Substitutions in a nanobody against a Dabb family protein

Target, a Dabb family protein from a Candidatus Manganitrophaceae bacterium (possibly one domain of it): MLKHIVIWQLKEAVEDRSYSENAHVLRETLESLVGKIPGLLKIEVGFDENAKDPDVVLYSELESWEALSVYKEHPDHQAVIPLVKTLCTARRVVDYEV

Starting binder, a 124-residue nanobody: QVQLQESGGGLVQAGGSLRLSCAASGRTSIVLVIGWFRQAPGKEREFVATVRLKSGDAVYADFVKGRFTLSRDNAKNMVYLQMNSLKPEDTAVYYCGARLLRELTDNEAQYIYWGQGTQVTVSS

Predicted structure:
Amino acid sequence: MLKHIVIWQLKEAVEDRSYSENAHVLRETLESLVGKIPGLLKIEVGFDENAKDPDVVLYSELESWEALSVYKEHPDHQAVIPLVKTLCTARRVVDYEV
Amino acid sequence: QVQLQESGGGLVQAGGSLRLSCAASGRTSIVLVIGWFRQAPGKEREFVATVRLKSGDAVYADFVKGRFTLSRDNAKNMVYLQMNSLKPEDTAVYYCGARLLRELTDNEAQYIYWGQGTQVTVSS
């Protein structure tokens, strides 16, 4: 099982939405990928709902390193990349096997 | 979540008209653009038209040639595709898709939520 973890900072007031609104847009969009991409076992998008300008974490579980490659190239994942790039900056990624 | 439901499809003779509806429900406040695509049997899904919900700005595929018109009723979370002067080649399943960014695009991959489609059949 592979853990794929991403952290972003949100940009201020993108698309005339608040930090909180854009964090919820990211959660809803990214969590919708579960069941659409082979080998993607879990996605959870977290942020501190009490913070004004929270960082956003994606926690995901994939079957394998091969499943991670399939995930990265999958059309449904590719479709959300422009949204993430528009709303977010300062991307950091950690991948590890357990 | 955002749900989309198309309606208004049916059988019509060439030269006739139909009005398709795309009803959005759920967290509709995050939807900024609604687009229409169509797919005939054995063909890829192709762009028809797209509209920015706030401004009403719209882009149409070249084959539309003024025959189709988008409109919206934001209070009801509805987008309409008025299709006039229909031709047999307009026969397809028509889908609406939702985009969470304001940019208008003909790229179906940029639409995240989709309805299940409505069949339009144009007979000779």

Numbering is sequential along each chain and follows no antibody scheme. The site combines an acidic loop (V14 to R17), a helical stretch carrying H24, V25, E28 and T29, and a largely nonpolar helical stretch from A79 to L87. The binder meets it mainly through CDR1 and CDR3. All structures and effects here come from computer predictions of the interface, not from measurement. Each variant is built on, and compared with, the best design up to that point, called the working design.

1. R102Q and A109Q come together in CDR3. The binder's R102 forms salt bridges with the target's E15 and D16, while A109 only grazes target A79. The modelled pair probably leaves the binder holding on about as tightly, and is not kept. Q102 hydrogen-bonds to E15 through side chain and backbone, which may make up for the lost charge pairing. Q109 stays peripheral.

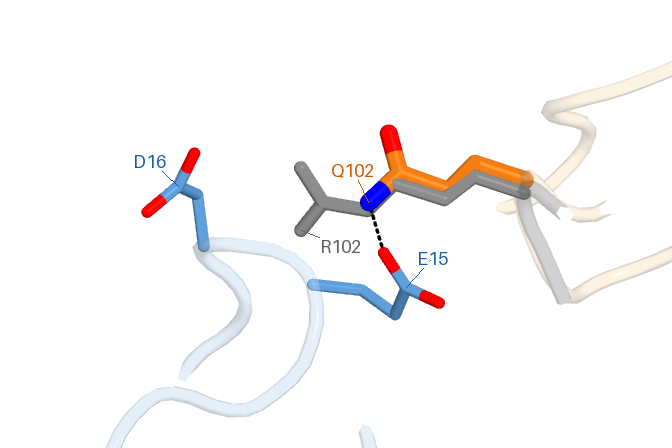
R102Q near target E15 and D16, with the old side chain gray, the new one orange and target residues blue. Dashes in these pictures mark polar contacts in a single prediction; the text follows the consensus of the predictions, so the two can differ.

2. I30L changes a CDR1 residue that rests on target V25 and makes a backbone hydrogen bond to target R17. The substitution makes for an essentially unchanged binder in the prediction, so I30 stays. Leucine keeps both contacts, suggesting that either isomer can cover the valine.

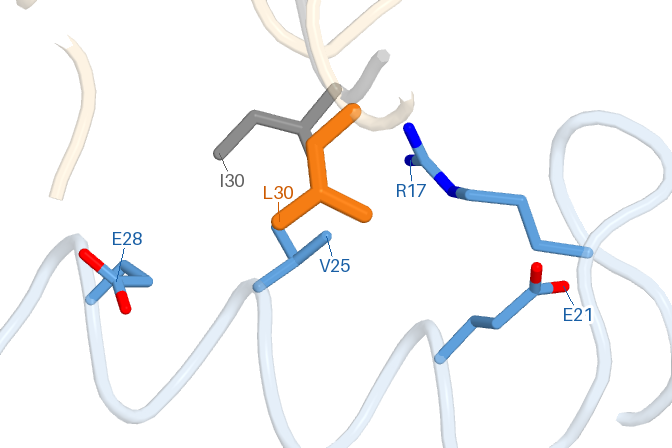
I30L with target R17, E21, V25 and E28.

3. L101W enlarges a CDR3 residue lying against the target's E15, L83 and T86. Predicted binding suffers, and L101 stays. The complex has no reliable arrangement from which to read contacts, though the indole may be too bulky for the space between loop and helix.

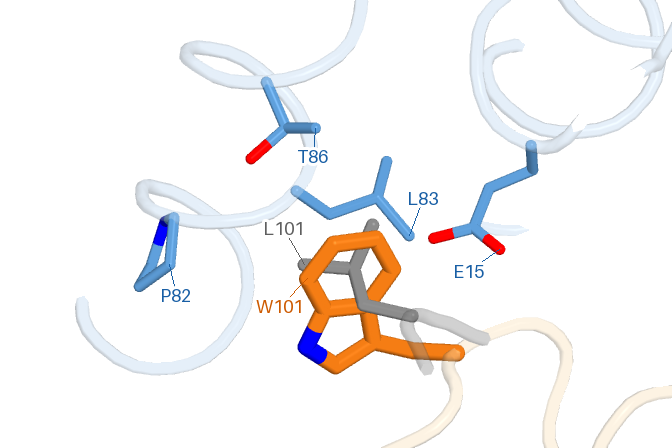
L101W with target E15, P82, L83 and T86.

4. R27H replaces a CDR1 arginine that leans on target H24 and E28 without forming a salt bridge. With this substitution, computed binding comes out stronger, and H27 enters the working design. The histidine sits against E28 and hydrogen-bonds to it, while binder K54 gains a salt bridge to target D16. A compact ring may present its donor to the glutamate more readily than a long, flexible chain does.

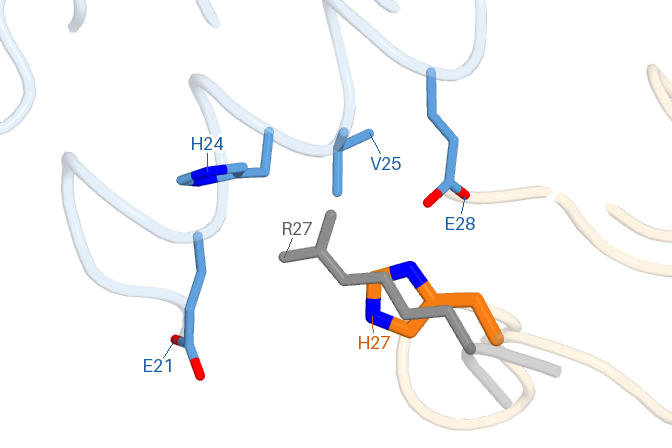
R27H with target E21, H24, V25 and E28.

5. L100F alters a CDR3 residue that touches target V25 and L83 and makes a backbone hydrogen bond to target R17. Following this change, the target is predicted to be bound better, and F100 is carried forward. The ring keeps those contacts and reaches E28, plausibly covering more nonpolar surface. Binder I30 now also touches E28 and binder Y113 hydrogen-bonds to it, although the K54 salt bridge disappears.

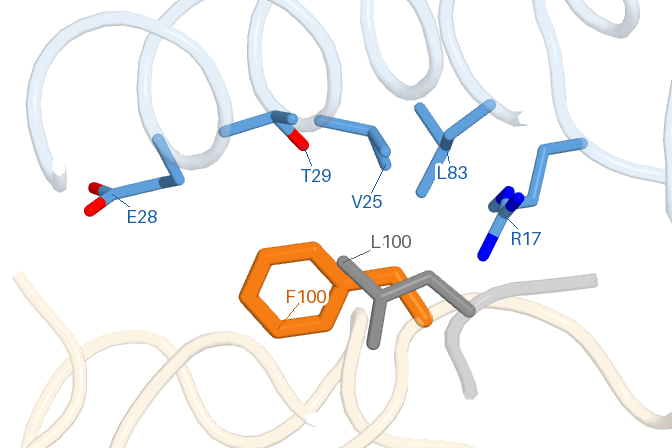
L100F with target R17, V25, E28, T29 and L83.

6. Y113N removes a CDR3 tyrosine that lies on target E28 and S32 and hydrogen-bonds to the side chain and backbone of E28. The variant is expected to bind just about as tightly, and is set aside. N113 still hydrogen-bonds to E28, and binder V2 adds a backbone hydrogen bond to the same residue. The aromatic ring appears dispensable.

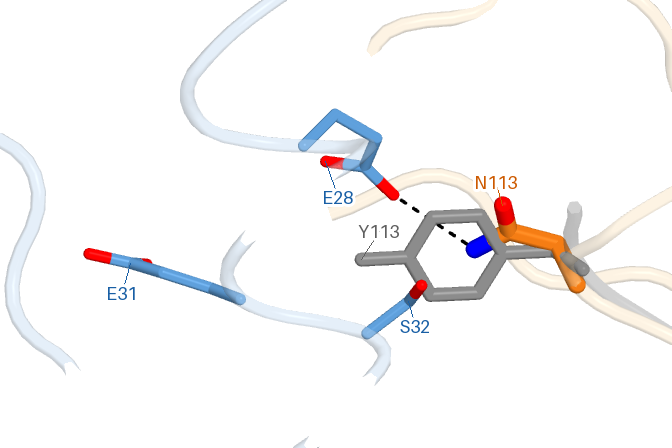
Y113N with target E28, E31 and S32.

7. L101Y puts a phenol where the binder's leucine meets target E15, L83 and T86. It makes for a much worse predicted binder, and is dropped. No dependable pose emerges. One possibility is that the hydroxyl ends up crowded or buried without a partner.

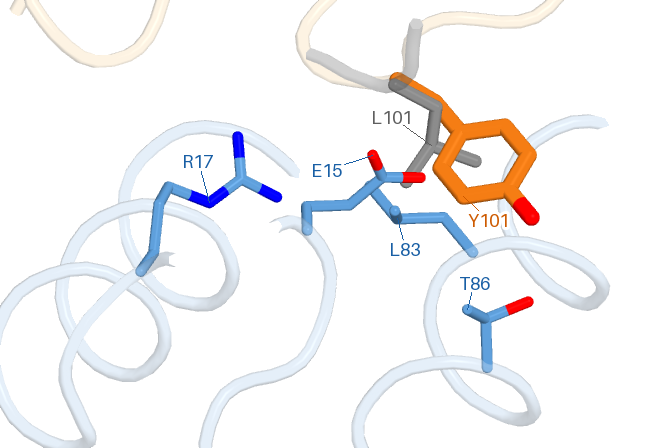
L101Y with target E15, R17, L83 and T86.

8. R102K keeps the positive charge of the binder residue that pairs with target E15 and D16. Computed binding is virtually unaffected, and R102 remains. The lysine makes neither salt bridge but preserves the packing and backbone hydrogen bond to E15. Taken with variant 1, this suggests that the salt bridges contribute little.

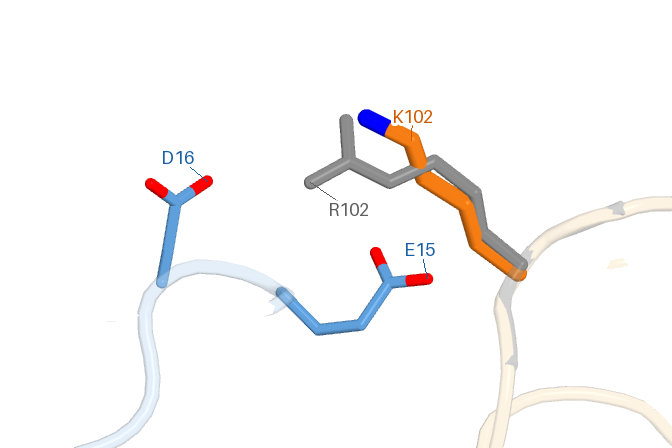
R102K with target E15 and D16.

9. L101R brings a positive charge to the binder position touching target E15, L83 and T86. Binding comes out far weaker in the model, so the leucine is retained. The binder cannot be placed with confidence. Despite the nearby glutamate, this spot probably needs nonpolar cover more than a countercharge.

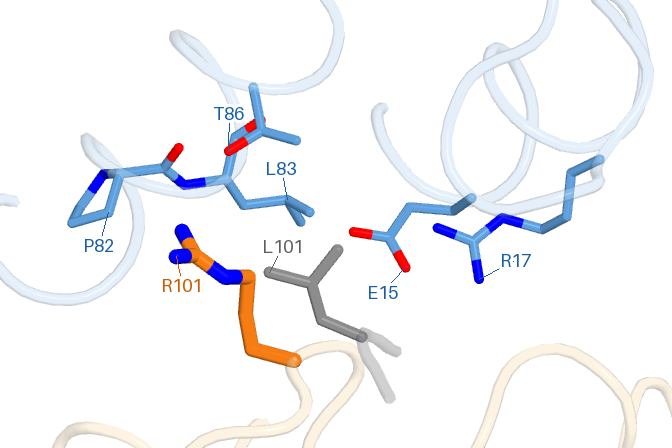
L101R with target E15, R17, P82, L83 and T86.

10. L32Y and L101N change two binder leucines, one in CDR1 and one in CDR3. Both touch target E15, and L101 also reaches L83 and T86. Following these substitutions, the target is expected to be bound far less well, and neither is kept. The pose is uncertain. A small amide may cover L83 poorly, or the tyrosine may crowd the loop, but the effects cannot be separated.

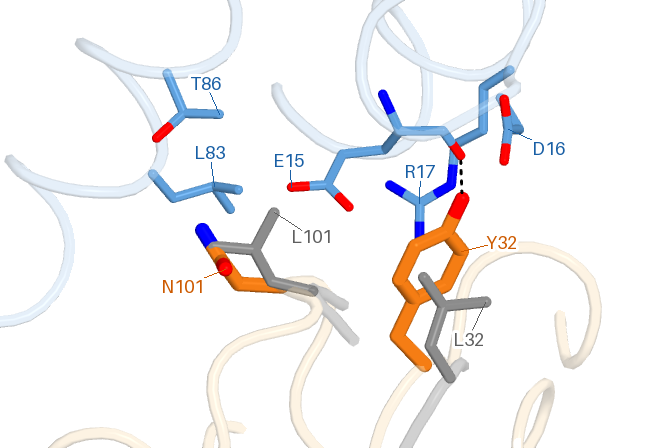
L101N and L32Y with target E15, D16, R17, L83 and T86.

11. L101H and R102V alter neighboring binder residues, the first lying on target E15, L83 and T86, the second paired with E15 and D16. The prediction has the binder holding the target much less tightly, and both are discarded. There is no trustworthy pose to inspect. A polar ring at 101 could be responsible, as could a short, branched residue at 102.

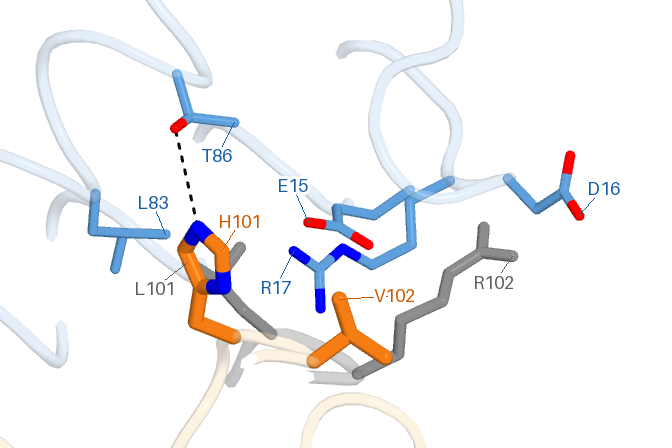
L101H and R102V with target E15, D16, R17, L83 and T86.

12. L32N and Y113H replace the binder leucine resting on target E15 and the tyrosine engaging target E28 and S32. Together they make for a worse binder in the model, and are not adopted. N32 trades packing for a hydrogen bond to E15, and H113 hydrogen-bonds to E28. Since position 113 tolerates asparagine, losing the nonpolar contact at binder position 32 is the likelier cost, though it is never tested alone.

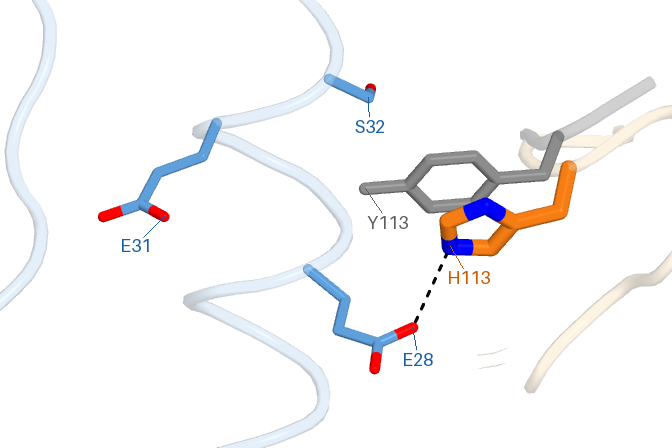
Y113H with target E28, E31 and S32.

13. F100L and L101W move the binder's aromatic bulk one position along. F100 covers target V25, E28 and L83, and L101 meets E15, L83 and T86. Predicted binding suffers badly, and the working design stands. No credible pose results, but the loss fits variants 3 and 5, which separately disfavor tryptophan at 101 and leucine at 100.

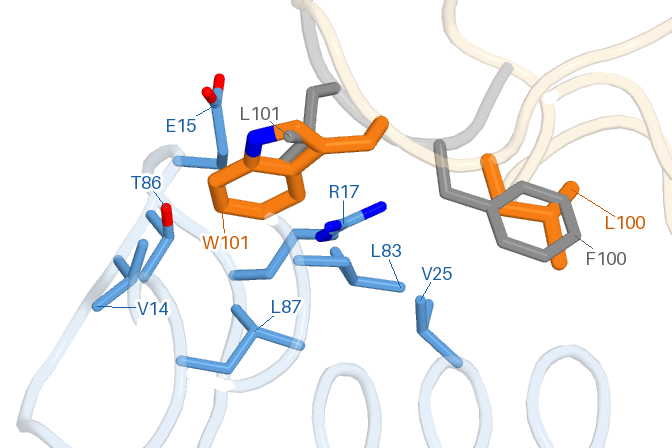
F100L and L101W with target V14, E15, R17, V25, L83, T86 and L87.

14. L101F and Y113S change the binder leucine against target E15, L83 and T86 and the tyrosine against target E28 and S32. With this pair, computed binding comes out far stronger, and both join the working design. F101 keeps the leucine's contacts and extends to L87, while S113 only brushes E28. Binder V2 gains a backbone hydrogen bond to E28, and I112 settles on L83 as F100 leaves it. A wholly nonpolar ring may fill a space that tyrosine and tryptophan do not suit, but the serine could share the credit.

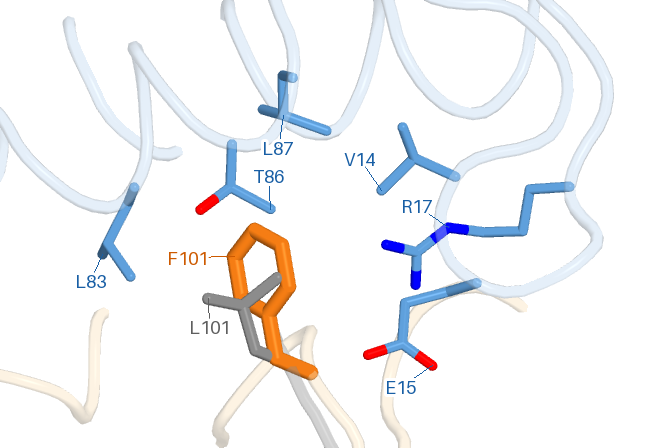
L101F with target V14, E15, R17, L83, T86 and L87.

15. A109P stiffens CDR3 at a residue that scarcely reaches target A79. The target should be bound about as well, according to the prediction, and A109 stays. Proline does make closer contact with A79, but a small gain at the rim seems to count for little.

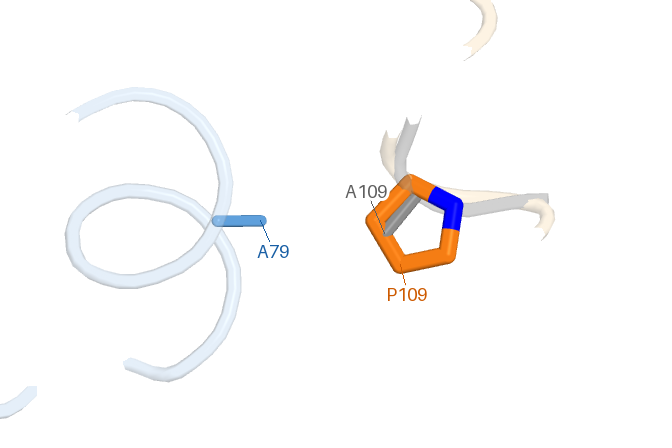
A109P with target A79.

16. I112S puts a small polar group in place of a CDR3 side chain pressed against target E28, T29 and L83. This is predicted to leave the binder attached less tightly, so I112 is kept. Serine only skims E28, T29 and S32, and binder F101 loses its contact with E15. The isoleucine probably supplies nonpolar bulk between the two helical stretches.

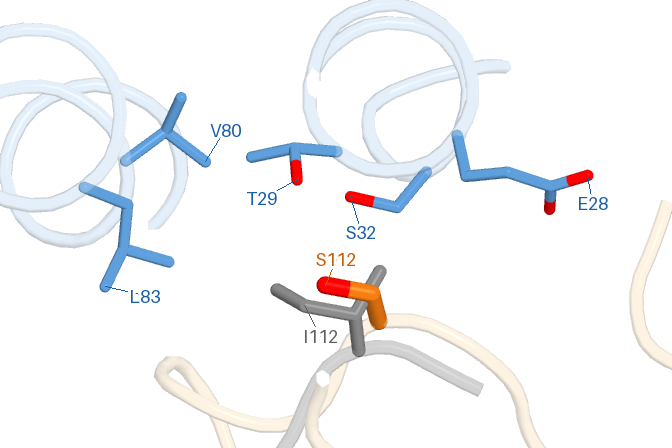
I112S with target E28, T29, S32, V80 and L83.

17. F101I and R102L replace the binder ring lying across target E15, L83, T86 and L87 and the arginine paired with E15 and D16. They make for a far worse computed binder, and are rejected. I101 touches only E15 and T86. L102 keeps the backbone hydrogen bond to E15 without the salt bridges, and binder I30 loses its bond to R17. The shorter reach at 101 is a plausible cause, although the leucine may contribute.

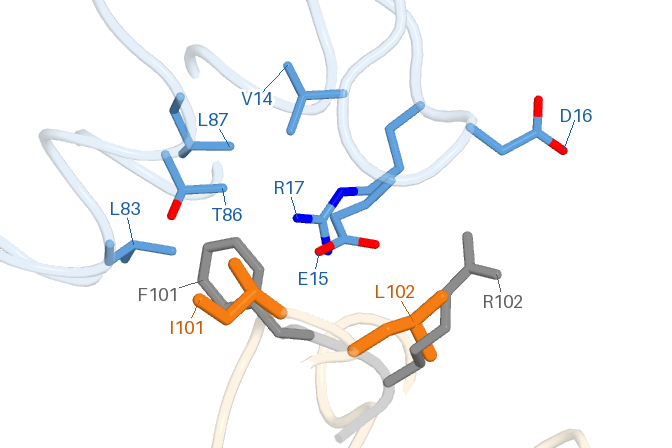
F101I and R102L with target V14, E15, D16, R17, L83, T86 and L87.

18. S29T adds a methyl group to a binder CDR1 serine that is hardly in contact with target E21. Modelled binding is much the same, and the serine remains. Threonine is equally marginal, so the methyl apparently finds nothing to cover.

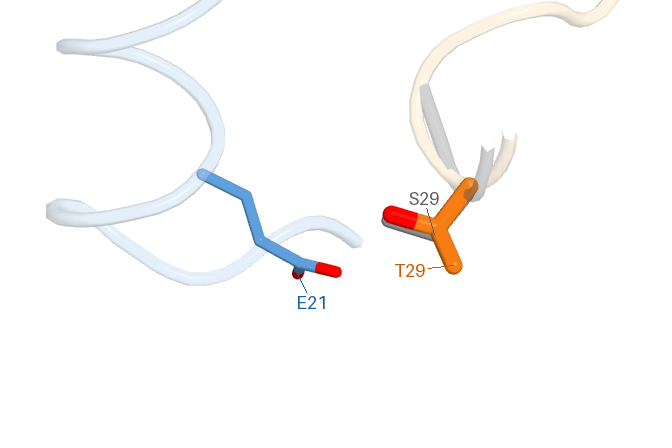
S29T with target E21.

19. I112V trims a carbon from the binder side chain against target E28, T29 and L83. Predicted binding comes out weaker, and the isoleucine stays. Valine makes only glancing contact with T29, S32 and L83. Read with variant 16, this suggests that the position needs length as well as nonpolar character.

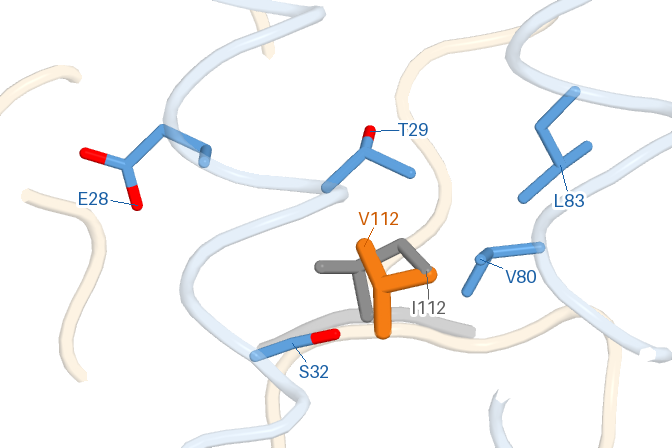
I112V with target E28, T29, S32, V80 and L83.

The best design overall is variant 14, carrying R27H, L100F, L101F and Y113S. It is predicted to bind far better than the starting nanobody, with a confidently modelled interface.

Final sequence: QVQLQESGGGLVQAGGSLRLSCAASGHTSIVLVIGWFRQAPGKEREFVATVRLKSGDAVYADFVKGRFTLSRDNAKNMVYLQMNSLKPEDTAVYYCGARFFRELTDNEAQYISWGQGTQVTVSS

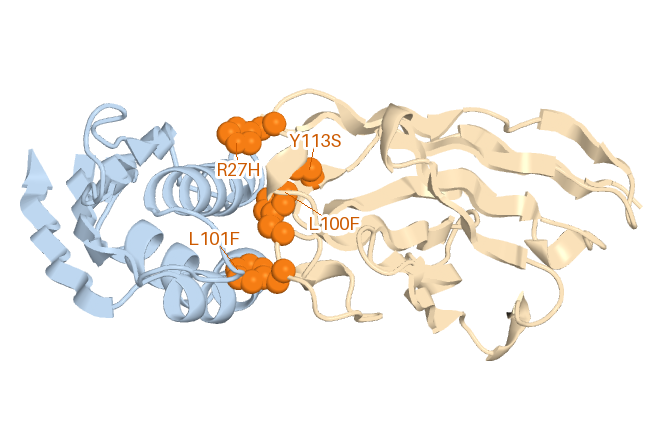
The final complex, with the target pale blue, the binder pale orange and side chains that differ from the start as orange spheres.

The predictions favor a nonpolar CDR3 core despite the target's many acidic residues. They prefer phenylalanine at binder position 100, over target V25 and E28, and isoleucine at 112, against E28, T29 and L83. At 101 they favor phenylalanine across E15, L83, T86 and L87, with the caveat that it is only seen alongside serine at 113. In CDR1 they prefer histidine to arginine at 27, accept isoleucine or leucine at 30, and tentatively support leucine at 32. Backbone hydrogen bonds from binder positions 30 and 100 to target R17, and from 102 to E15, appear to anchor the loop.

The predictions disfavor tryptophan, tyrosine and arginine at 101, and serine or valine at 112. Asparagine, histidine and isoleucine at 101 are suspect too, though each is tested only in a pair. Position 102 accepts arginine, lysine and apparently glutamine, 113 does not need its ring, and the changes tried at binder positions 29 and 109 offer little.